# Nanobody mutations against a Greek key crystallin domain

The target was a beta/gamma crystallin 'Greek key' domain-containing protein from Bacillales.

Target sequence: MIYNHLGYDLDVRASVNTFYEHINGDGHKYTLLSGESQEYVGDWWNDRISSVRVGPKTLVILFEHRGFKGRIKYLENLGDTPQLFNIHQGWSNDKISSIVTYRLC

Starting nanobody, numbered sequentially along its chain: QVQLQESGGGLVQAGGSLRLSCAASGYTSSIVVRAWYRQAPGKEREFVALISRDGSTEYADSVKGRFTISRDNAKNTVYLQMNSLKPEDTAVYYCAAYVNYRGRPYAYWGQGTQVTVSS

All structures and binding outcomes here were predicted by a computer model, and none was measured in the lab.

## CDR2 and CDR3 along the target's strands

The first candidate, Glu58Gln, left computed binding about the same. In the binder's CDR2, Glu58 had only grazed target Ile72, Lys73 and Trp91. Glutamine removed the charge and hydrogen-bonded to the backbone of target Tyr74, but to no net benefit, so the starting sequence remained the working design.

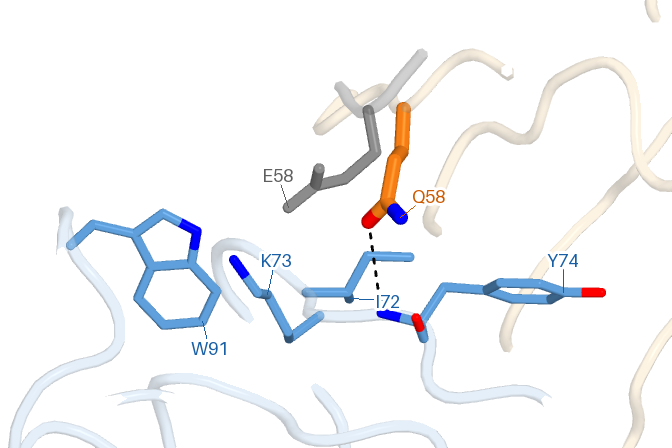
Glu58Gln beside target Ile72, Lys73, Tyr74 and Trp91, with the old side chain gray, the new one orange and target residues blue. In every panel, a dashed line is a polar contact in that particular model; only those that persist from model to model count as bonds in the text.

With Ser52Ile, computed binding went down sharply. The small CDR2 serine had rested against target Ile72, and the mutant could not be placed reliably on the target. A hydrophobic neighbor might seem to invite isoleucine, but there was probably too little room for a branched side chain.

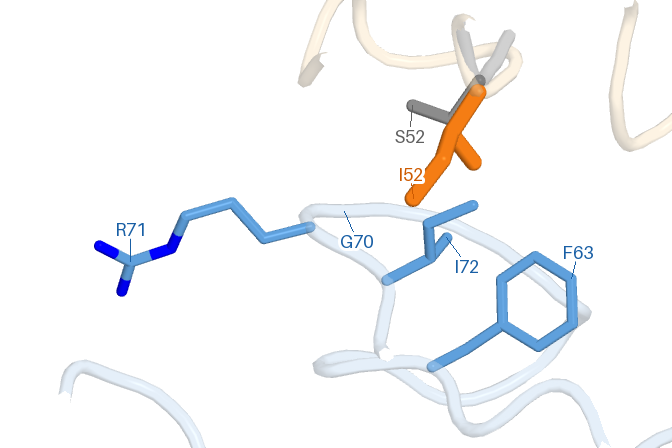
Ser52Ile laid onto the working design's pose, near target Phe63, Gly70, Arg71 and Ile72.

Leu50Val+Glu58Ile+Pro105Leu also sent computed binding far down. Binder Leu50 had covered target Ile72 and Tyr74, while Pro105 in CDR3 had nestled against target Gly35, Val100 and Tyr102. No convincing complex emerged. Reshaping these two patches likely cost more than replacing the peripheral Glu58, though the effects were not separated.

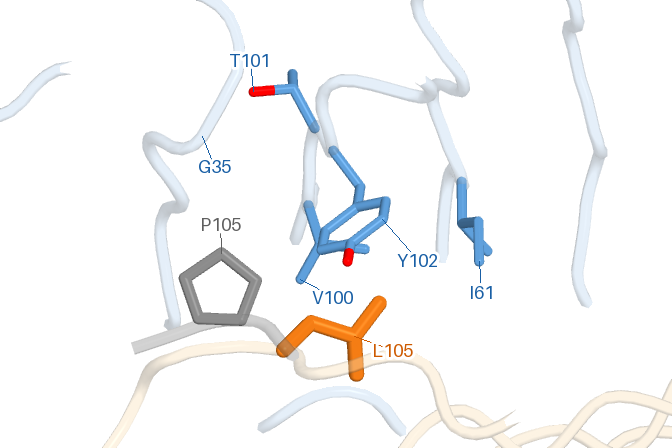
Pro105Leu among target Gly35, Ile61, Val100 and Tyr102.

Computed binding went up with Tyr106Gln, which joined the working design. Both the old and new CDR3 side chains merely brushed target Tyr102, and binder Tyr98 lost its contact with target Ile61. A flexible polar residue may have suited this edge better than an aromatic ring, but the contacts did not explain the gain.

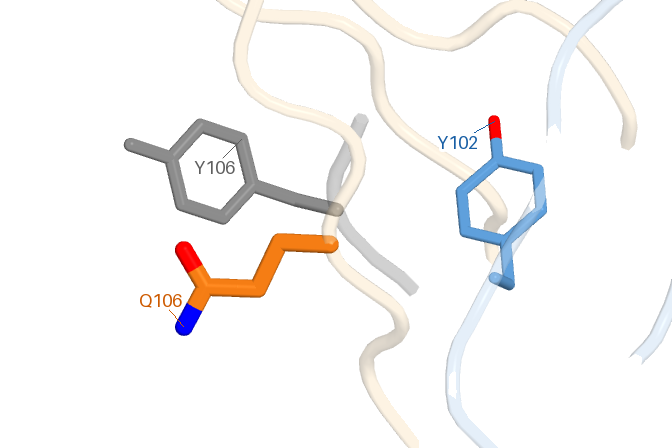
Tyr106Gln next to target Tyr102.

Tyr98Phe made no appreciable difference to computed binding and was not kept. Without its hydroxyl, this CDR3 ring still lay against target Leu59 and Tyr102 and also reached Leu104. In the binder's framework, Tyr37 gained packing and a hydrogen bond with target Glu76. The hydroxyl at position 98 therefore appeared dispensable.

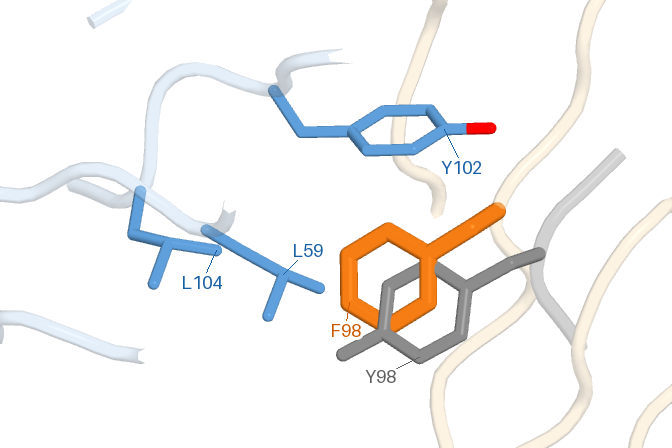
Tyr98Phe with target Leu59, Tyr102 and Leu104.

## The hydrophobic face and its rim

For Leu50Thr+Arg53Ser+Pro105Arg, computed binding went down steeply. Binder Arg53 had no consistent partner, whereas Leu50 and Pro105 both sat on largely nonpolar target surface. Putting a polar threonine and a long, charged arginine there was the likelier problem, although the modelled complex was too uncertain to show it.

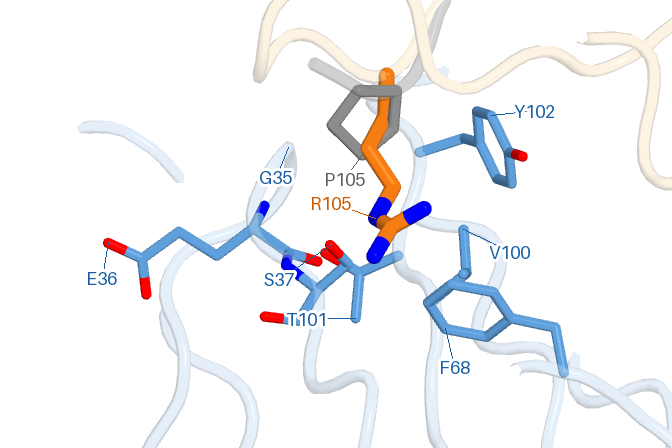
Pro105Arg overlaid on the working design's pose, near target Gly35, Glu36, Val100 and Tyr102.

Val33Lys+Leu50Met+Ser52Ala brought a large drop in computed binding. Val33 in the binder's CDR1 had touched target Ile61, and Leu50 and Ser52 had shared target Ile72. No dependable binding mode remained. A charge against isoleucine looked like the harshest change, but this candidate alone could not assign blame.

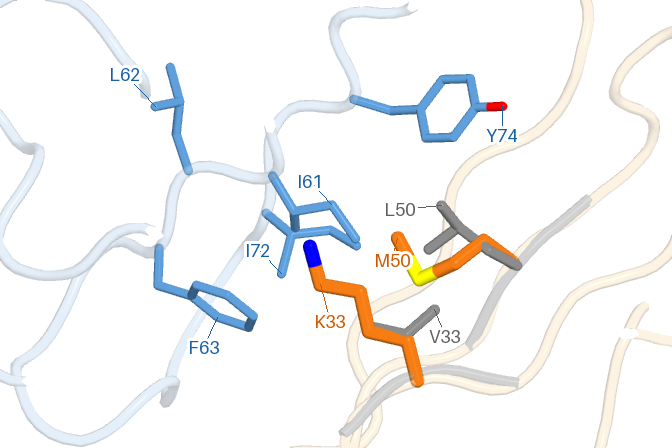
Val33Lys+Leu50Met on the working design's pose, with target Ile61, Phe63, Ile72 and Tyr74.

Ser52Leu+Asp54Gln+Ala107Leu took computed binding a long way down. Binder Asp54 had leaned on target Lys69, an opposite charge, and hydrogen-bonded to the backbone of target Gly70, while Ala107 had hardly reached target Tyr102. The mutant's placement was unresolved. Bulk at position 52 echoed Ser52Ile, and losing the aspartate may have added to the cost.

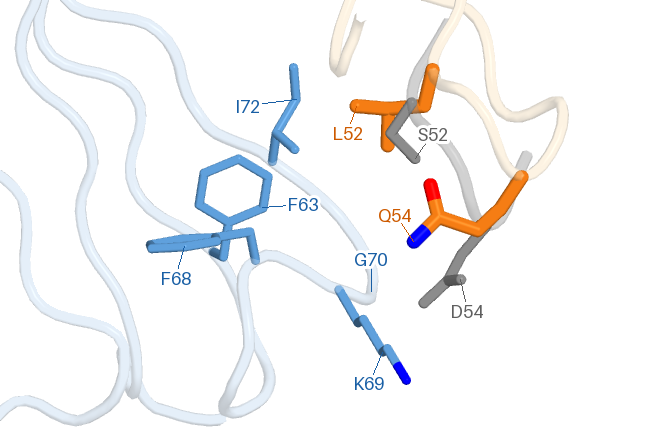
Ser52Leu+Asp54Gln near target Phe63, Lys69, Gly70 and Ile72.

Computed binding fell heavily with Leu50Tyr+Glu58Leu+Pro105Leu, and there was no trustworthy structure to inspect. All three replacements could in principle make hydrophobic contacts. The result suggested that shape mattered too, whether in the fit of binder Leu50 over target Ile72 and Tyr74 or in that of the rigid Pro105 against target Val100 and Tyr102.

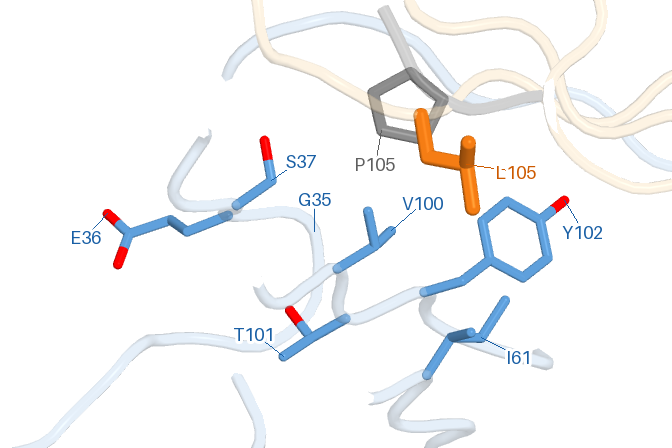
Pro105Leu beside target Gly35, Ser37, Ile61, Val100 and Tyr102.

Arg53Lys held computed binding about level and was not carried forward. Neither positive side chain found a lasting partner on the target, which probably made the swap easy to tolerate. Binder Ser56 lost its packing with target Arg71 at no evident cost.

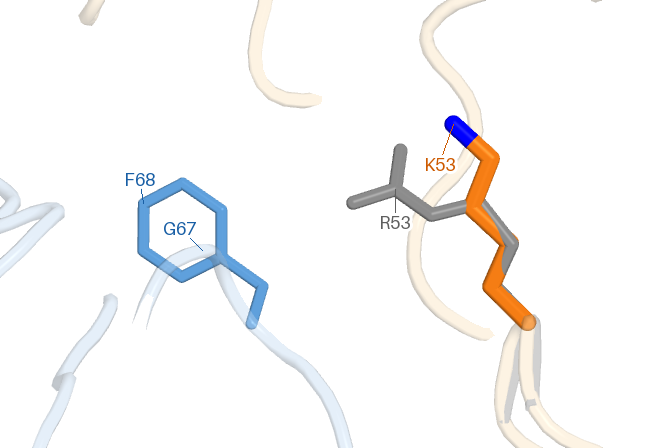
Arg53Lys near target Gly67 and Phe68.

On its own, Val33Lys drove computed binding far down. Where the binder's valine had met target Ile61, lysine left no credible docking arrangement, plausibly because its charge would have to shed water against a nonpolar surface. This mutation was enough to account for the earlier Val33Lys+Leu50Met+Ser52Ala result, leaving the effects of the other two unknown.

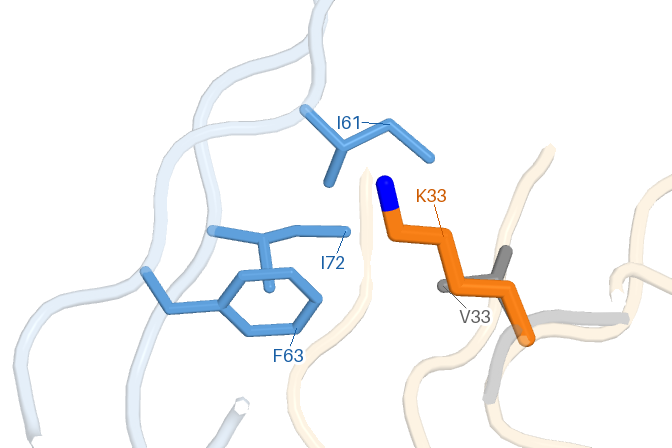
Val33Lys superimposed on the working design's pose, facing target Ile61, Phe63 and Ile72.

## The target's loops around Ser37 and Gly70

Glu58Asp+Gly103Leu left computed binding essentially unchanged, and neither mutation was retained. The shorter acid at binder position 58 only skimmed target Tyr74. In CDR3, Gly103 had lightly touched target Ser37, whereas leucine settled against target Glu39 and Phe68. This rim apparently had room for bulk, but the pair gained nothing overall.

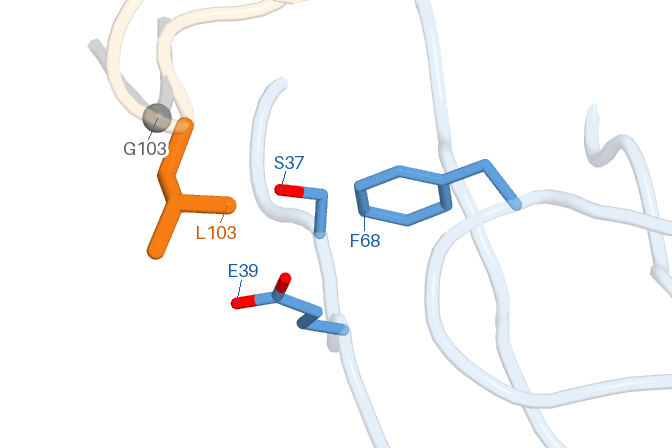
Gly103Leu with target Ser37, Glu39 and Phe68.

After Ser52Lys+Gly103Arg+Ala107Thr, computed binding went down by a wide margin. Binder Gly103 and Ala107 had made only glancing contacts, while Ser52 had sat directly on target Ile72. Without a reliable complex the cause stayed uncertain, but a long lysine fitted the pattern of crowding at position 52.

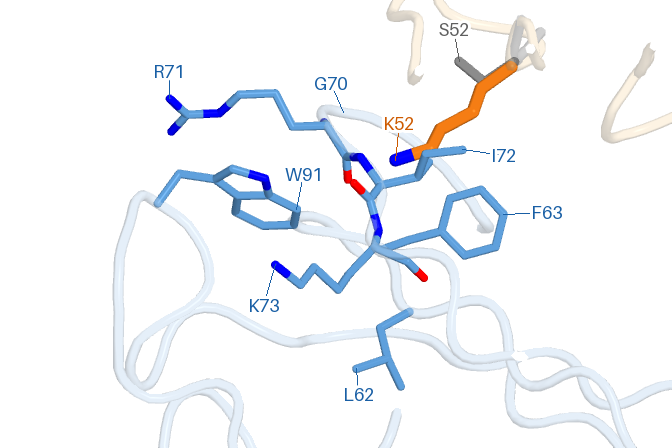
Ser52Lys laid onto the working design's pose, among target Phe63, Gly70, Ile72 and Trp91.

Ser52Asn+Arg53Tyr lowered computed binding. Asparagine kept the contact with target Ile72, and the new tyrosine, unlike the arginine, met target Phe63 and hydrogen-bonded to the backbone of Gly70. However, binder Asp54 lost its hold on target Lys69 and Gly70, and binder Ser56 left target Arg71. The new contacts seemingly did not repay the ones they displaced.

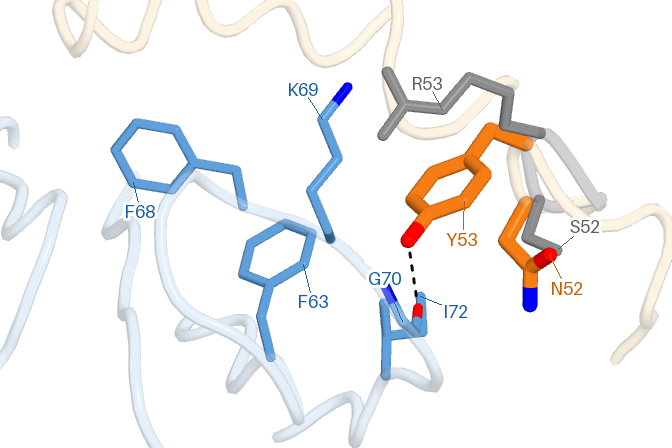
Ser52Asn+Arg53Tyr near target Phe63, Lys69, Gly70 and Ile72, with the earlier binder laid onto the new pose.

Computed binding also went down with Ser52Asp+Asp54Gln. Binder Asp52 still touched target Ile72, but Gln54 barely reached target Gly70, giving up the hydrogen bond there and the contact with Lys69. The changes spread: binder Tyr37 switched its hydrogen bond from target Tyr74 to Glu76, and binder Tyr98 reached target Leu104. Binder Ser56 lost its packing with target Arg71, and binder Asn100 its hydrogen bond to target Ser37. Moving the acid along CDR2 may have shifted the whole nanobody.

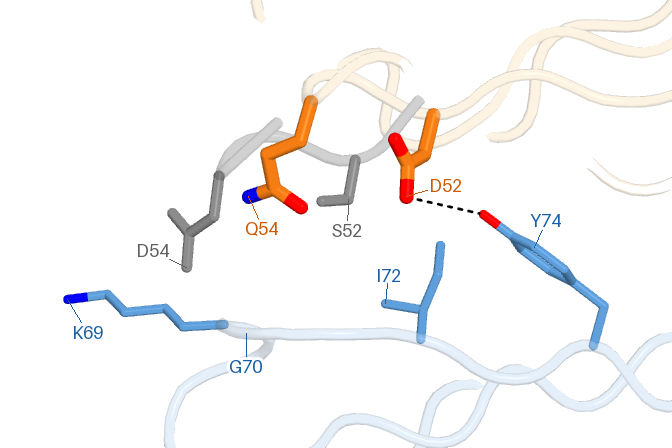
Ser52Asp+Asp54Gln beside target Lys69, Gly70, Ile72 and Tyr74.

## The target's Tyr102 strand and the CDR2 turn

Tyr98Leu+Ala107Arg sent computed binding sharply up, and both mutations entered the working design. Binder Leu98 kept the contact with target Tyr102 but let go of Leu59, while Arg107 lay against that same tyrosine, which alanine had scarcely reached. Binder Val32 gained target Phe68, as Val33 and Ser52 eased away from target Ile61 and Ile72, respectively. Arginine's long chain and flat end suit aromatic rings, so enclosing Tyr102 was a plausible explanation, but neither mutation was tested alone.

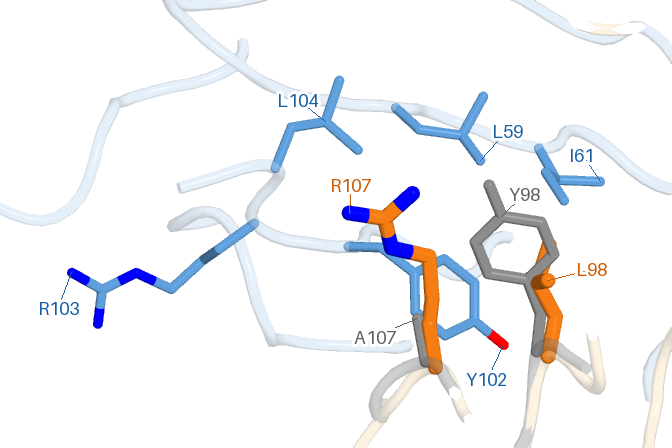
Tyr98Leu+Ala107Arg with target Leu59, Ile61, Tyr102 and Leu104.

With Ser52Gly+Ser56Gly+Val99Thr, computed binding went up, and all three were kept. Binder Ser52 had by then only brushed target Gly70 and Ile72, and glycine stayed in light contact with Ile72. Binder Gly56 grazed both, giving up the serine's hydrogen bond to the Gly70 backbone. In CDR3, Thr99 preserved valine's backbone hydrogen bond to target Tyr102. The glycines may have let CDR2 turn more comfortably, but these contacts did not explain the gain, and the threonine could have contributed.

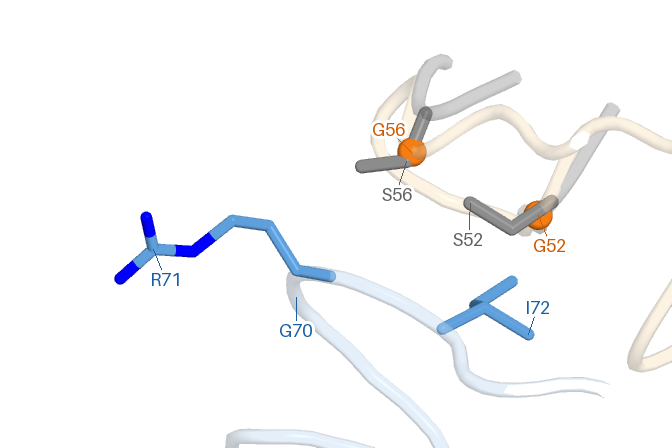
Ser52Gly+Ser56Gly beside target Gly70, Arg71 and Ile72.

## The interface as a whole

The best design carried Ser52Gly+Ser56Gly+Tyr98Leu+Val99Thr+Tyr106Gln+Ala107Arg. Its computed binding was far above that of the start, and its interface was predicted with confidence.

Final sequence: QVQLQESGGGLVQAGGSLRLSCAASGYTSSIVVRAWYRQAPGKEREFVALIGRDGGTEYADSVKGRFTISRDNAKNTVYLQMNSLKPEDTAVYYCAALTNYRGRPQRYWGQGTQVTVSS

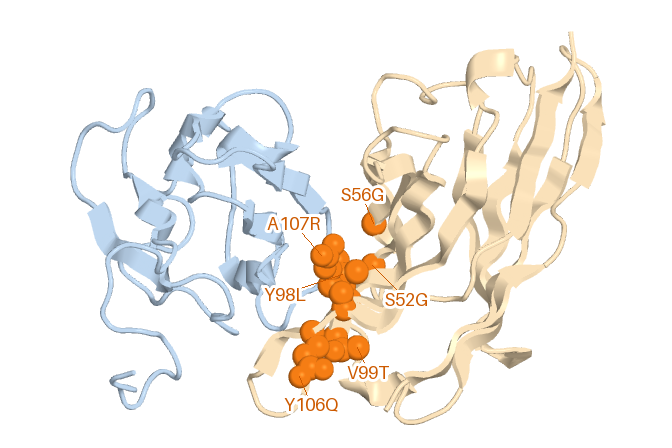
The final complex, with the target pale blue, the binder pale orange and side chains that differ from the start as orange spheres.

The predictions favored nonpolar side chains of fitting shape across the target's hydrophobic face: binder Val32 on target Phe68, Val33 on Phe63, and Leu50 on Ile72 and Tyr74. The binder's framework also held target Tyr74, through packing by Phe47 and a hydrogen bond from Tyr37. Around target Tyr102, they favored the combination of binder Leu98, Pro105 and a long Arg107, with a backbone hydrogen bond from position 99 and glutamine rather than tyrosine at 106.

At the target's loops, the favored design used polar anchors. Binder Asp54 met target Lys69 and the Gly70 backbone, binder Asn100 hydrogen-bonded to target Ser37 and rested on Phe68, and binder Arg53 reached the backbone of target Gly67. Small residues suited the CDR2 turn, with glycine at 52 and 56 in the best combination, while binder positions 58 and 103 tolerated some change without reward.

The predictions argued most directly against lysine at binder position 33 and bulk at 52. Every candidate that replaced binder Leu50, Asp54 or Pro105 also lost computed binding, so the predictions favored keeping them, with the caveat that each was only ever changed alongside other residues.